# Mutating a nanobody against MJ0961

The target was the MCM-like protein MJ0961 from Methanocaldococcus jannaschii.

Target sequence: RNEELIETLNELGRKKNIIDILSNYLISQIKGYELVKKAIFLQQIKGAFKFLPDGTPLRRDSHILLITDPGIGKSTMLRRIARLFPQNAYASVTTATGGGLTAIVTREATEIGDGWVVKPGVFVRANEGTACIDELTVDKNVMKYILEAMESQTIHVNKGGINVKLPARCAVLAACNPKRGRFDRNLTVIEQIDIPAPLLSRFDLIFPLMDKPNRKSDEEIAEHILNTHIETATKDYKILGAIDIDGITVDEKLLKYYIIYARSCAYIEENQDLYLGEFDETKLIMPYLTDKAKKMIKKYYLEMRKLGEGDNPIPITARQLEAIIRIAEMHAKARLSDKVEDVDAEVAISIIDDCLKQVAYD

Starting nanobody, numbered sequentially rather than by an antibody scheme: EVQLVESGGGVVQPGGSLRLSCAASGFTFSSYTLYWYRQAAGIERELIASIDTGGDTNYVDSVKGRFTISRDNSENTMYLQMNSLRAEDTGLYYCATDYYDFLTGSEYDYWGQGTLVTVSS

Here is the predicted structure of the unmutated complex.
């Protein structure tokens, strides 16, 4: 049965447009926004496992911020991703505390006395998954907890003789509205972001989603919403129907298997034996950056650095370089490749470039 | 400065009810777990109820079903509704909170002065 599934997954991976198809299937409740859907789909695949010489893992997760007009469907996207896997989690910052995001340490009474109880917050619950953070605000008390969780990917608890490190190795998919609740077309996007620079810099991808009046698009969105309500009322409460790709029926279950298969790099033959024995993630074979892809990424980075030397408002840093590499790795894995090639680099660059241009342009 | 001030104690007959209040100031109330302890004569303080920042509650078995802890973050006040009171519930009732700074590892305990509850016929 596993061999039949693996053959099906491998066949899907050979389809040239599989990433576009699966990303739209993943977030089928929202029309449009194909680049955003692709980025979110790739986020679920995760970058390559890489380690420092001392065995410390390098960050493989990309963090995405959505800044949207009302009614675009940001909460729908976040909730959809939160339900995708058991290790994904959802929280709204307007109702959460710093402890609710990270960890709460309380005493609880029992018949044999009281004891300290550690209750994991959303970043800890989302370990190895995605933390979907809605209504991101600028509350300084909450911001410092978010920064710590995203930066170190650990939550350190030292209370009452308890000294533990809780893993919080998660991707962040966050959403908020502009400063004034809706984008003002007379202002640049960067002027309308009410998130302090330290927190904003932790996001690899920042997507402004504006509600542009478009009669055809509005009708398509309305029809899609109405059809979703009809289907959920009359069906077994499935989020998605099934689609057919060249004779292969793709449903929610197969989508999940594909993402796990790509994420784990189990499609790479050398890794299959590792899963049968004593597993050591430091020995997994990951897609490697080809010379062609490396040159393309380096060329883009250097060109964007040159633009930042003048009065250009689009500075690019080493963080963006690392983000491009991670996204290229995600794309290579998503098409079940053992190599990060120029096609992967091209997509990663196009995503980053689109984000930078949208944030910086009038 | 941190202050926790209990009120609502008094004398009540077995089977009766009391509602204790704990008014808090000097800290961000909504960010901390709150506790009720009680101390009977000659006995060490006993944790009887807790309520965390998310509203999750915990009770010692001897008060389950009879006592209800609650909090009103808009009024910076915690409550203990005590029903079906028994003679063994007699004691000094304390509200408490503990502070833990996740980033620095600093911790502090804060206590009220207590309010006396006497259950007698």
């Amino acid at each position: 049965r596993n061999e039949e599934l693996i053959e099906t997954l491998n066949e899907l991976g050979r389809k040239k447009n599989i990433i576009d198809i699966l990303s739209n299937y993943l977030i089928s409740q929202i029309k449009g926004y194909e680049l955003v859907k692709k980025a979110i789909f790739l986020q679920q695949i995760k970058g390559a496992f890489k380690f420092l010489p001392d065995g410390t893992p390098l960050r493989r997760d990309s963090h995405i911020l959505l800044i949207t007009d009302p009614g675009i469907g940001k909460s729908t996207m976040l909730r959809r991703i939160a339900r995708l896997f058991p290790q994904n989690a959802y929280a709204s910052v307007t109702t959460a505390t710093g402890g609710g995001l990270t960890a709460i340490v309380t005493r609880e009474a029992t018949e044999i006395g009281d004891g300290w109880v550690v209750k994991p917050g959303v970043f800890v619950r989302a370990n190895e998954g995605t933390a979907c953070i809605d209504e991101l605000t600028v509350d300084k008390n909450v911001m410092k907890y978010i920064l710590e969780a995203m930066e170190s990917q650990t939550i350190h608890v030292n209370k009452g003789g308890i000294n533990v490190k809780l893993p919080a190795r998660c991707a962040v998919l966050a959403a908020c509205n502009p400063k004034r609740g809706r984008f003002d077309r007379n202002l640049t996007v960067i002027e309308q972001i009410d998130i302090p620079a330290p927190l904003l810099s932790r996001f690899d991808l920042i997507f402004p989603l504006m509600d542009k009046p478009n009669r055809k698009s509005d009708e398509e969105i309305a029809e899609h919403i109405l059809n979703t309500h009809i289907e959920t009322a009359t069906k077994d409460y499935k989020i998605l129907g099934a689609i057919d790709i060249d004779g292969i029926t793709v449903d929610e279950k197969l989508l999940k298997y594909y993402i796990i298969y790509a994420r784990s790099c189990a499609y790479i033959e050398e890794n299959q034996d590792l899963y049968l024995g004593e597993f050591d993630e430091t020995k997994l074979i990951m897609p490697y950056l080809t010379d062609k892809a490396k040159k393309m990424i380096k060329k883009y980075y250097l060109e964007m650095r040159k633009l930042g030397e003048g009065d250009n408002p689009i500075p690019i840093t080493a963080r963006q370089l690392e983000a491009i590499i991670r996204i290229a790795e995600m794309h290579a894995k998503a098409r079940l490749s053992d190599k990060v090639e120029d096609v992967d680099a091209e997509v990663a660059i196009s995503i980053i470039d689109d984000c930078l241009k949208q944030v910086a342009y009038d | 400065e941190v202050q926790l001030v209990e009120s609502g104690g008094g004398v009540v007959q077995p089977g009766g009810s009391l509602r204790l209040s704990c008014a808090a100031s000097g800290f961000t109330f909504s960010s901390y777990t709150l506790y009720w302890y009680r101390q009977a004569a000659g006995i060490e303080r006993e944790l009887i109820a807790s309520i965390d920042t998310g509203g999750d509650t915990n009770y010692v078995d001897s008060v389950k079903g009879r006592f209800t802890i609650s909090r009103d973050n808009s009024e910076n006040t915690m409550y203990l509704q005590m029903n079906s009171l028994r003679a063994e519930d007699t004691g000094l009732y304390y509200c408490a909170t503990d502070y833990y700074d996740f980033l620095t590892g600093s911790e502090y305990d804060y206590w009220g002065q207590g309010t006396l509850v006497t259950v007698s016929s």

Every structure and binding outcome here was a computed prediction, not a measurement.

1. The nanobody mutations S31D and T53I left predicted affinity about the same. In CDR1, D31 rested against target T97, where serine had made no stable contact. In CDR2, I53 met target G99 and I104, whereas threonine had only grazed the surface. Meanwhile binder Y100 lost its hold on target N158, and binder E107 left target K159, which may have cancelled any gain. The starting design remained the current lead.

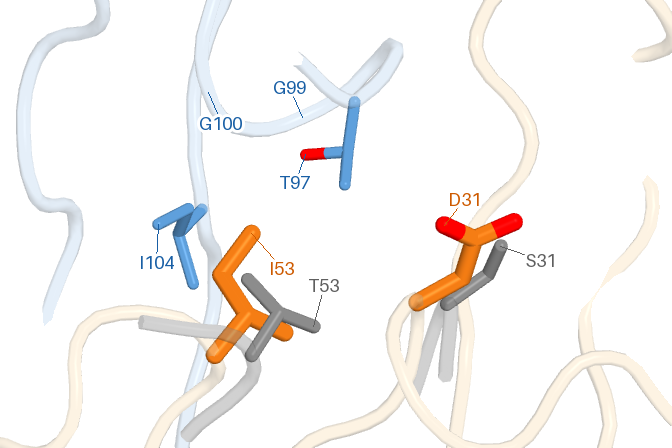
T53I and S31D near target T97, G99 and I104, with old side chains in gray, new ones in orange and target residues in blue. Each close-up shows one of several predicted models, with close polar atoms joined by dashes; the text goes by what most predictions agree on, which may be fewer bonds.

2. Y100W, in CDR3, made little difference to predicted affinity and was dropped. Tyrosine had lain against target N158 and K159, hydrogen-bonding to the N158 backbone. Tryptophan kept K159 and reached target V105 and V157 but gave up that bond, apparently an even trade of polar for hydrophobic contact.

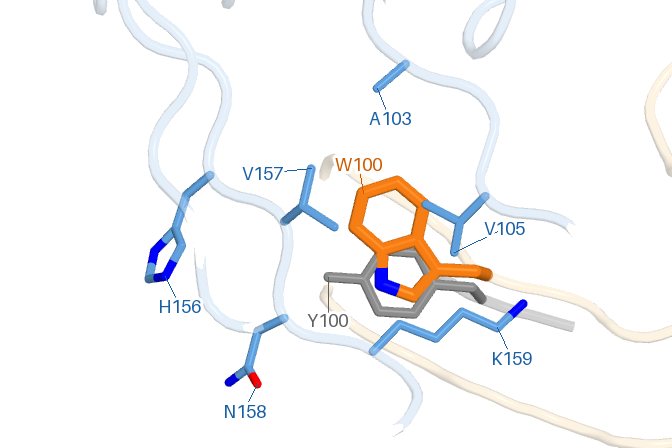
Y100W beside target V105, V157, N158 and K159.

3. With S31D and D61K, predicted affinity again held steady, so neither was kept. Framework residue D61 had sat near target E111, another negative charge. Lysine removed that pairing but found no lasting partner, and D31 only brushed target T97. The repulsion had probably cost little.

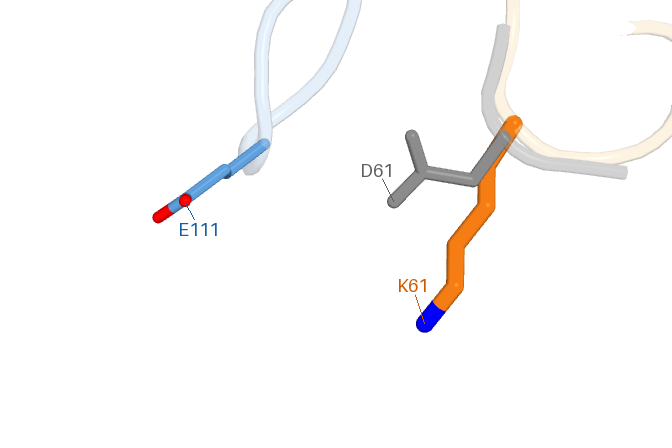
D61K and target E111.

4. Pairing S31D with T33A was expected neither to help nor to hurt, and the current lead stood. At CDR1 position 33, alanine touched target T106 as threonine had, suggesting that the threonine hydroxyl was dispensable. D31 skimmed target T97, and binder S50 gained a hydrogen bond to the backbone of target R107.

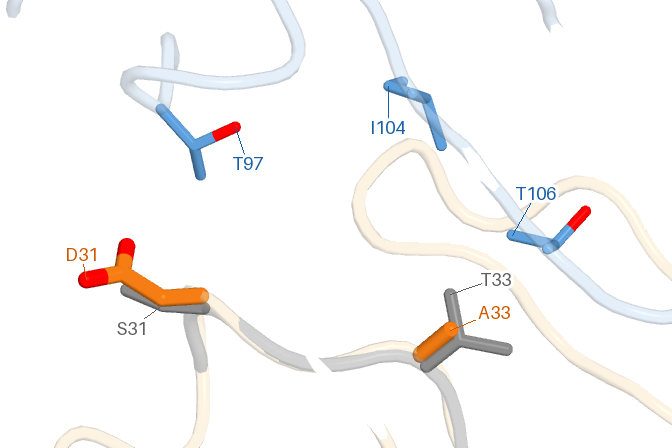
T33A and S31D with target T97, I104 and T106.

5. G54Y increased predicted affinity greatly, and this mutant became the current lead. Glycine at this CDR2 position had made no stable contact. Tyrosine settled against target G100 and I104 and hydrogen-bonded to the G100 backbone. A target glycine leaves its backbone accessible, which plausibly suited a flat ring with a polar tip. Binder D52 also gained contact with target I104, and binder D109 formed a salt bridge with target K159.

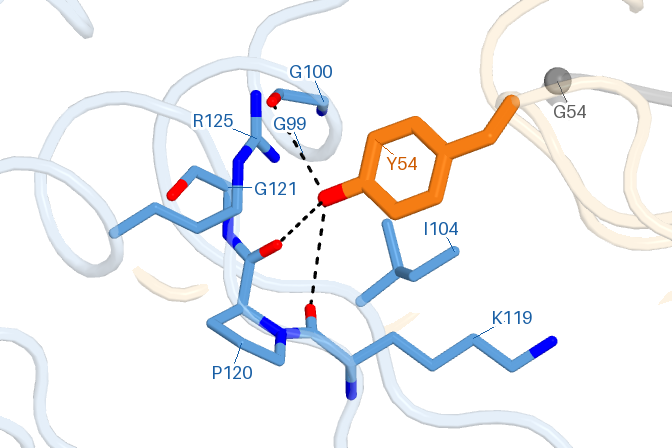
G54Y among target G100, I104, K119 and G121.

6. Predicted affinity was slightly lower with S31D, T33I and Y54G, so the mutant was set aside. Restoring glycine erased the tyrosine's contacts with target G100 and I104, while D31 hardly reached target T97. I33 kept target T106 and added I104, and binder Y35 gained a hydrogen bond to T106. Those additions may have cushioned the loss of the ring, though T33I was never tested alone.

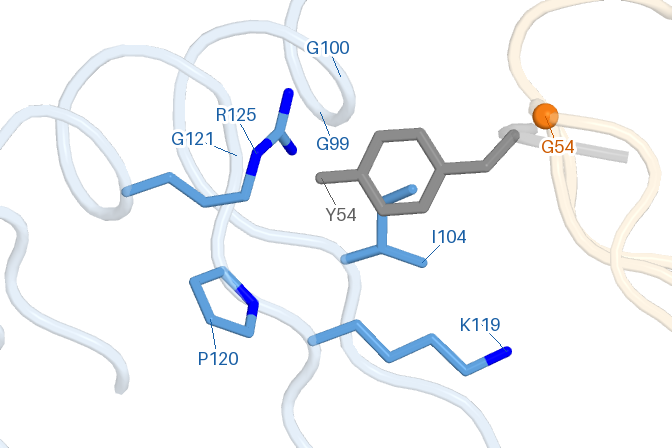
Y54G with target G100, I104, K119 and G121.

7. F102W, in CDR3, left predicted affinity essentially unchanged and was not adopted. Both rings lay against target T102, Y145, E148 and I155, and tryptophan, with its ring NH, added a hydrogen bond to T102. Binder D101 gained a salt bridge to target K144, but binder D98 and D109 lost theirs to target K159, perhaps balancing the gains.

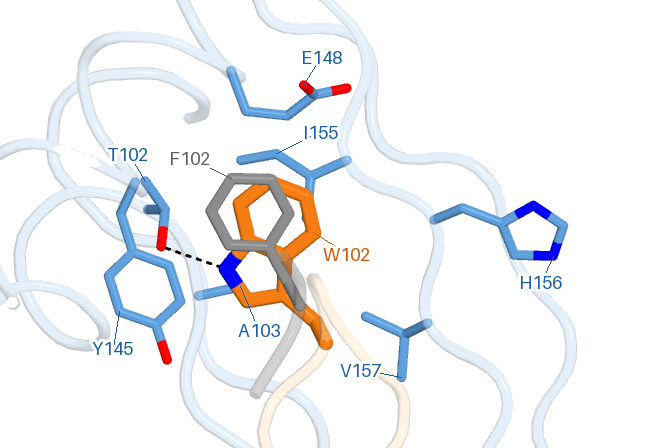
F102W beside target T102, Y145, E148 and I155.

8. Together, T33Q, D61K and F102W gave higher predicted affinity, and all three joined Y54 in the current lead. Glutamine, longer than threonine, kept the contact with target T106 and hydrogen-bonded to the backbone of target V105. W102 again bonded to target T102, while position 61 had no stable partner before or after. Binder Y35 and S50 gained hydrogen bonds to target T106 and the R107 backbone, respectively, and binder D56 paired with target K119, although D98 and D109 again lost their bridges to target K159. Q33 was a plausible contributor, but this mutant could not divide the credit.

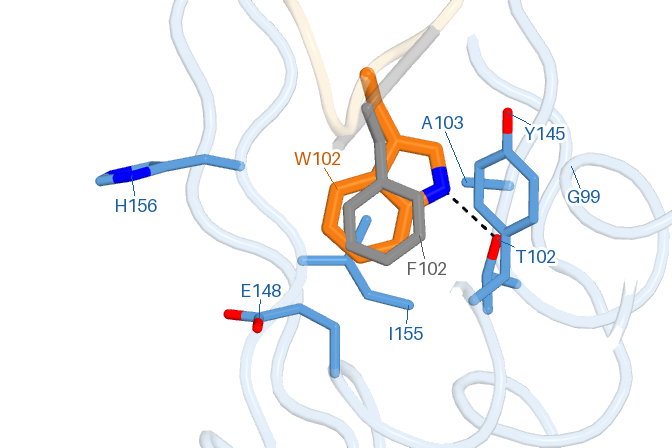
F102W amid target T102, A103, Y145 and I155.

9. Predicted affinity decreased with S31D, W102F and S106T, and none was retained. Phenylalanine lost the hydrogen bond to target T102 and shifted from target Y145 and E148 toward A103, V105 and V157. Its CDR3 neighbors also lost contacts, including the salt bridge from binder E107 to target K159. D31 stayed marginal and binder T106, like the serine before it, had no lasting contact, so a disturbance around position 102 seemed the likeliest cause.

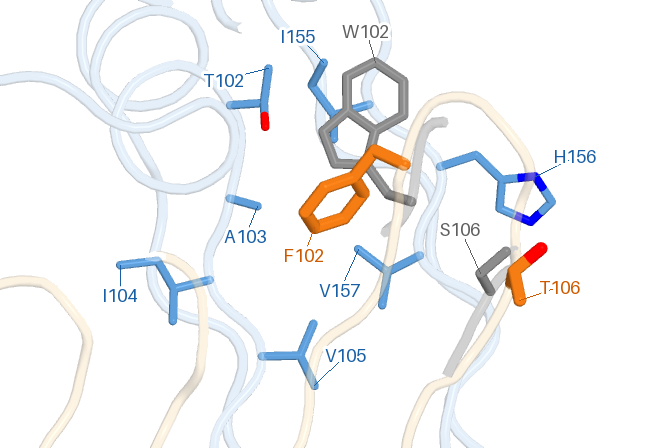
W102F and S106T with target T102, A103, V105, I155 and V157.

10. S30R with K61A had no clear effect on predicted affinity, leaving the current lead in place. In CDR1, serine had only grazed target T97, whereas the long, positive arginine formed a salt bridge with target D139. Position 61 remained unengaged, and binder Y99 lost its hydrogen bond to target Y145, possibly offsetting the new charge pair.

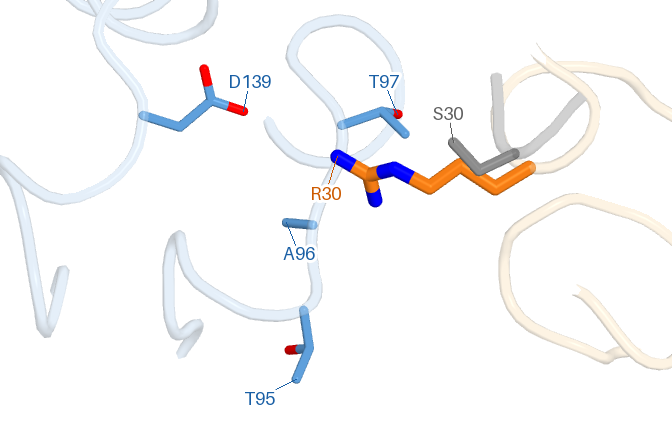
S30R near target A96, T97 and D139.

11. The reversions Y54G, K61D and W102F lowered predicted affinity and were discarded. Removing tyrosine cost hydrogen bonds to the backbone of target G100 and G121, along with packing against G100, I104 and K119. F102 kept the tryptophan's neighbors this time but lacked its bond to target T102, and D61 made no stable contact. The decline fitted the earlier evidence for Y54, though the other reversions may have shared in it.

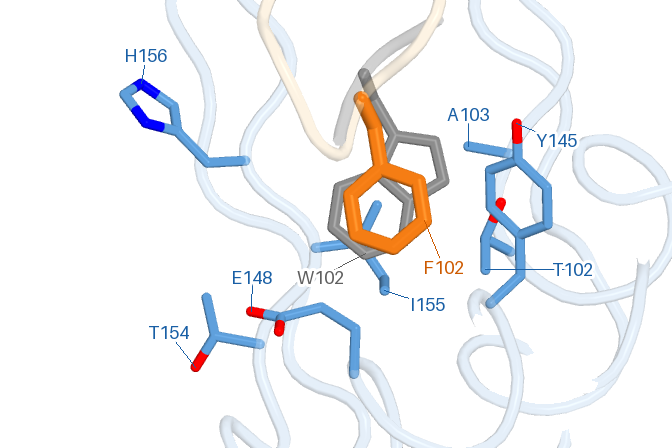
W102F beside target T102, Y145, E148 and I155.

12. On its own, Q33T was expected to hurt slightly, so glutamine stayed. Threonine still touched target T106 but lost the hydrogen bond to the V105 backbone. The polar links that binder Y35, S50 and D56 had gained in mutant 8 also vanished, while binder Y37 and D98 found new ones to target R107. This isolated a modest benefit from glutamine, perhaps through support of the surrounding network.

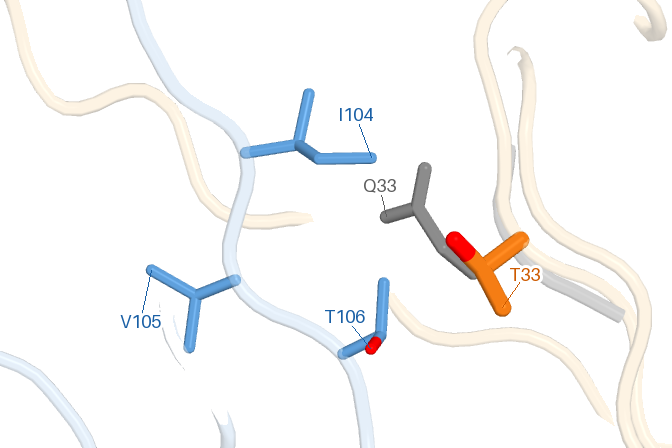
Q33T against target I104, V105 and T106.

13. For S31D, Q33T and Y110S, predicted affinity was probably lower, and the current lead was kept. Threonine again lacked the bond to target V105, and binder S50, D56 and Y99 lost polar contacts. D31 moved closer against target T97, while CDR3 position 110 had no stable contact as either residue. The result, though uncertain, agreed with that of Q33T alone.

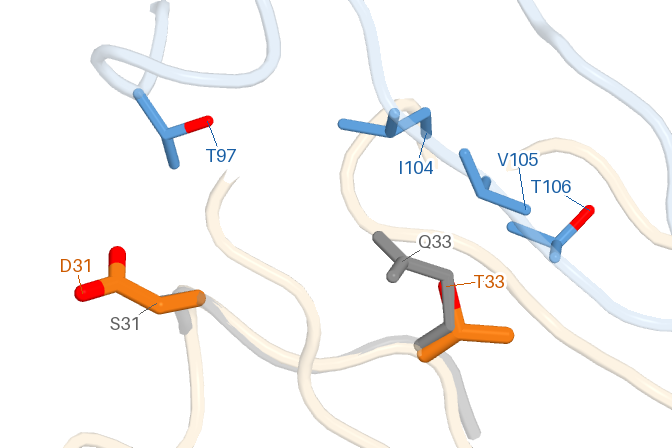
Q33T and S31D with target T97, V105 and T106.

14. Combining S30R, D109E and Y110H increased predicted affinity, making this mutant the current lead. Where serine had merely brushed target T97, arginine lay against it, bridged to target D139 and hydrogen-bonded to the backbone of target A96. CDR3 positions 109 and 110 had no lasting target contact before or after. Arginine's fuller engagement may have mattered, but S30R had brought no gain in mutant 10, and the contacts did not explain what E109 or H110 contributed.

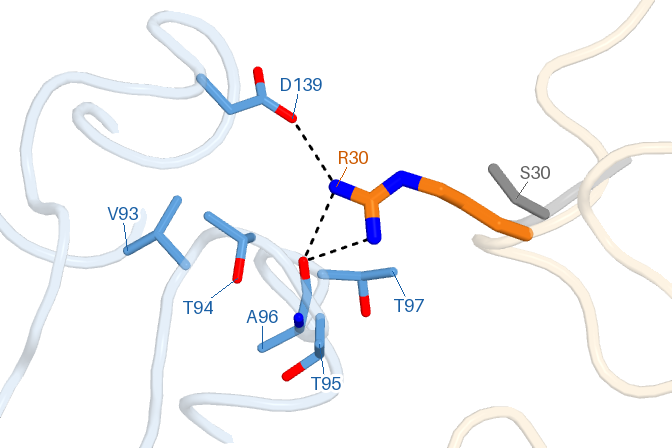
S30R among target T95, A96, T97 and D139.

15. S31D, Y32H and E109D brought a slight decrease in predicted affinity and were not carried forward. D31 made closer contact with target T97 than serine had, while positions 32 and 109 remained without stable partners. Binder Y99 lost its hydrogen bond to target Y145, and binder E107 its packing against target K159. The effect may have been indirect, through loop shape, and could not be assigned to one mutation.

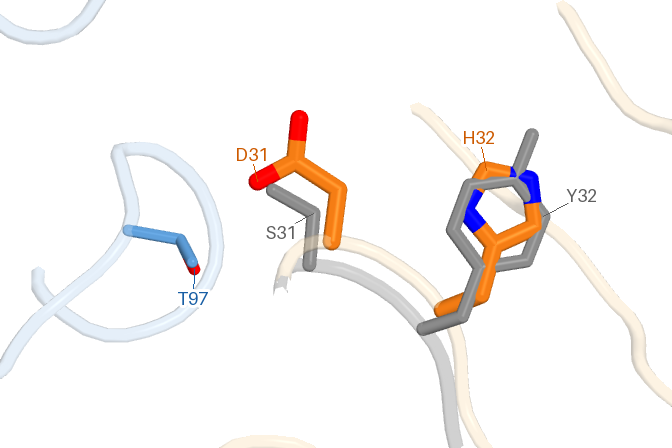
S31D and Y32H near target T97.

The best design overall was mutant 14, with far higher predicted affinity than the start and a confidently modelled interface. It carried S30R, T33Q, G54Y, D61K, F102W, D109E and Y110H.

Final sequence: EVQLVESGGGVVQPGGSLRLSCAASGFTFRSYQLYWYRQAAGIERELIASIDTYGDTNYVKSVKGRFTISRDNSENTMYLQMNSLRAEDTGLYYCATDYYDWLTGSEYEHWGQGTLVTVSS

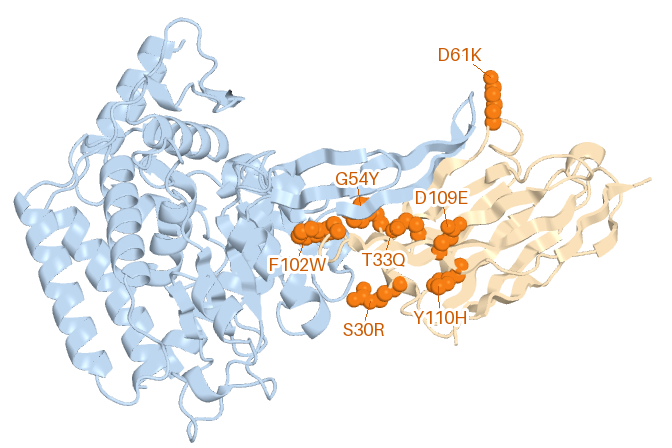
The final complex, with the target in pale blue, the nanobody in pale orange and side chains that differ from the start as orange spheres.

The predictions most clearly favored tyrosine at binder position 54, covering target G100, I104 and K119 and bonding to the backbone there. More modestly, they favored glutamine over threonine at 33, where it reached the backbone of target V105. Tryptophan at 102, against target T102, Y145, E148 and I155, and arginine at 30, facing target D139, appeared in improvements only alongside other mutations.

Retained residues carried the rest of the modelled interface. Binder Y35, L47, S50, N58 and V60 lined target T106 to A109 with hydrogen bonds and hydrophobic contact. Acidic side chains met the target's lysines, D52 and D56 at K119 and E107 at K159. Binder Y99, D101 and L103 gathered around target Y145, and binder Y100 bonded to the backbone of target N158.

The mutants that the predictions disfavored included those returning 54 to glycine, 33 to threonine or, in combination, 102 to phenylalanine. S31D never featured in an improvement, and the charge at 61 seemed to matter little. Overall, the predictions favored side chains that both packed and hydrogen-bonded, often to the target's backbone, while preserving the polar contacts around them.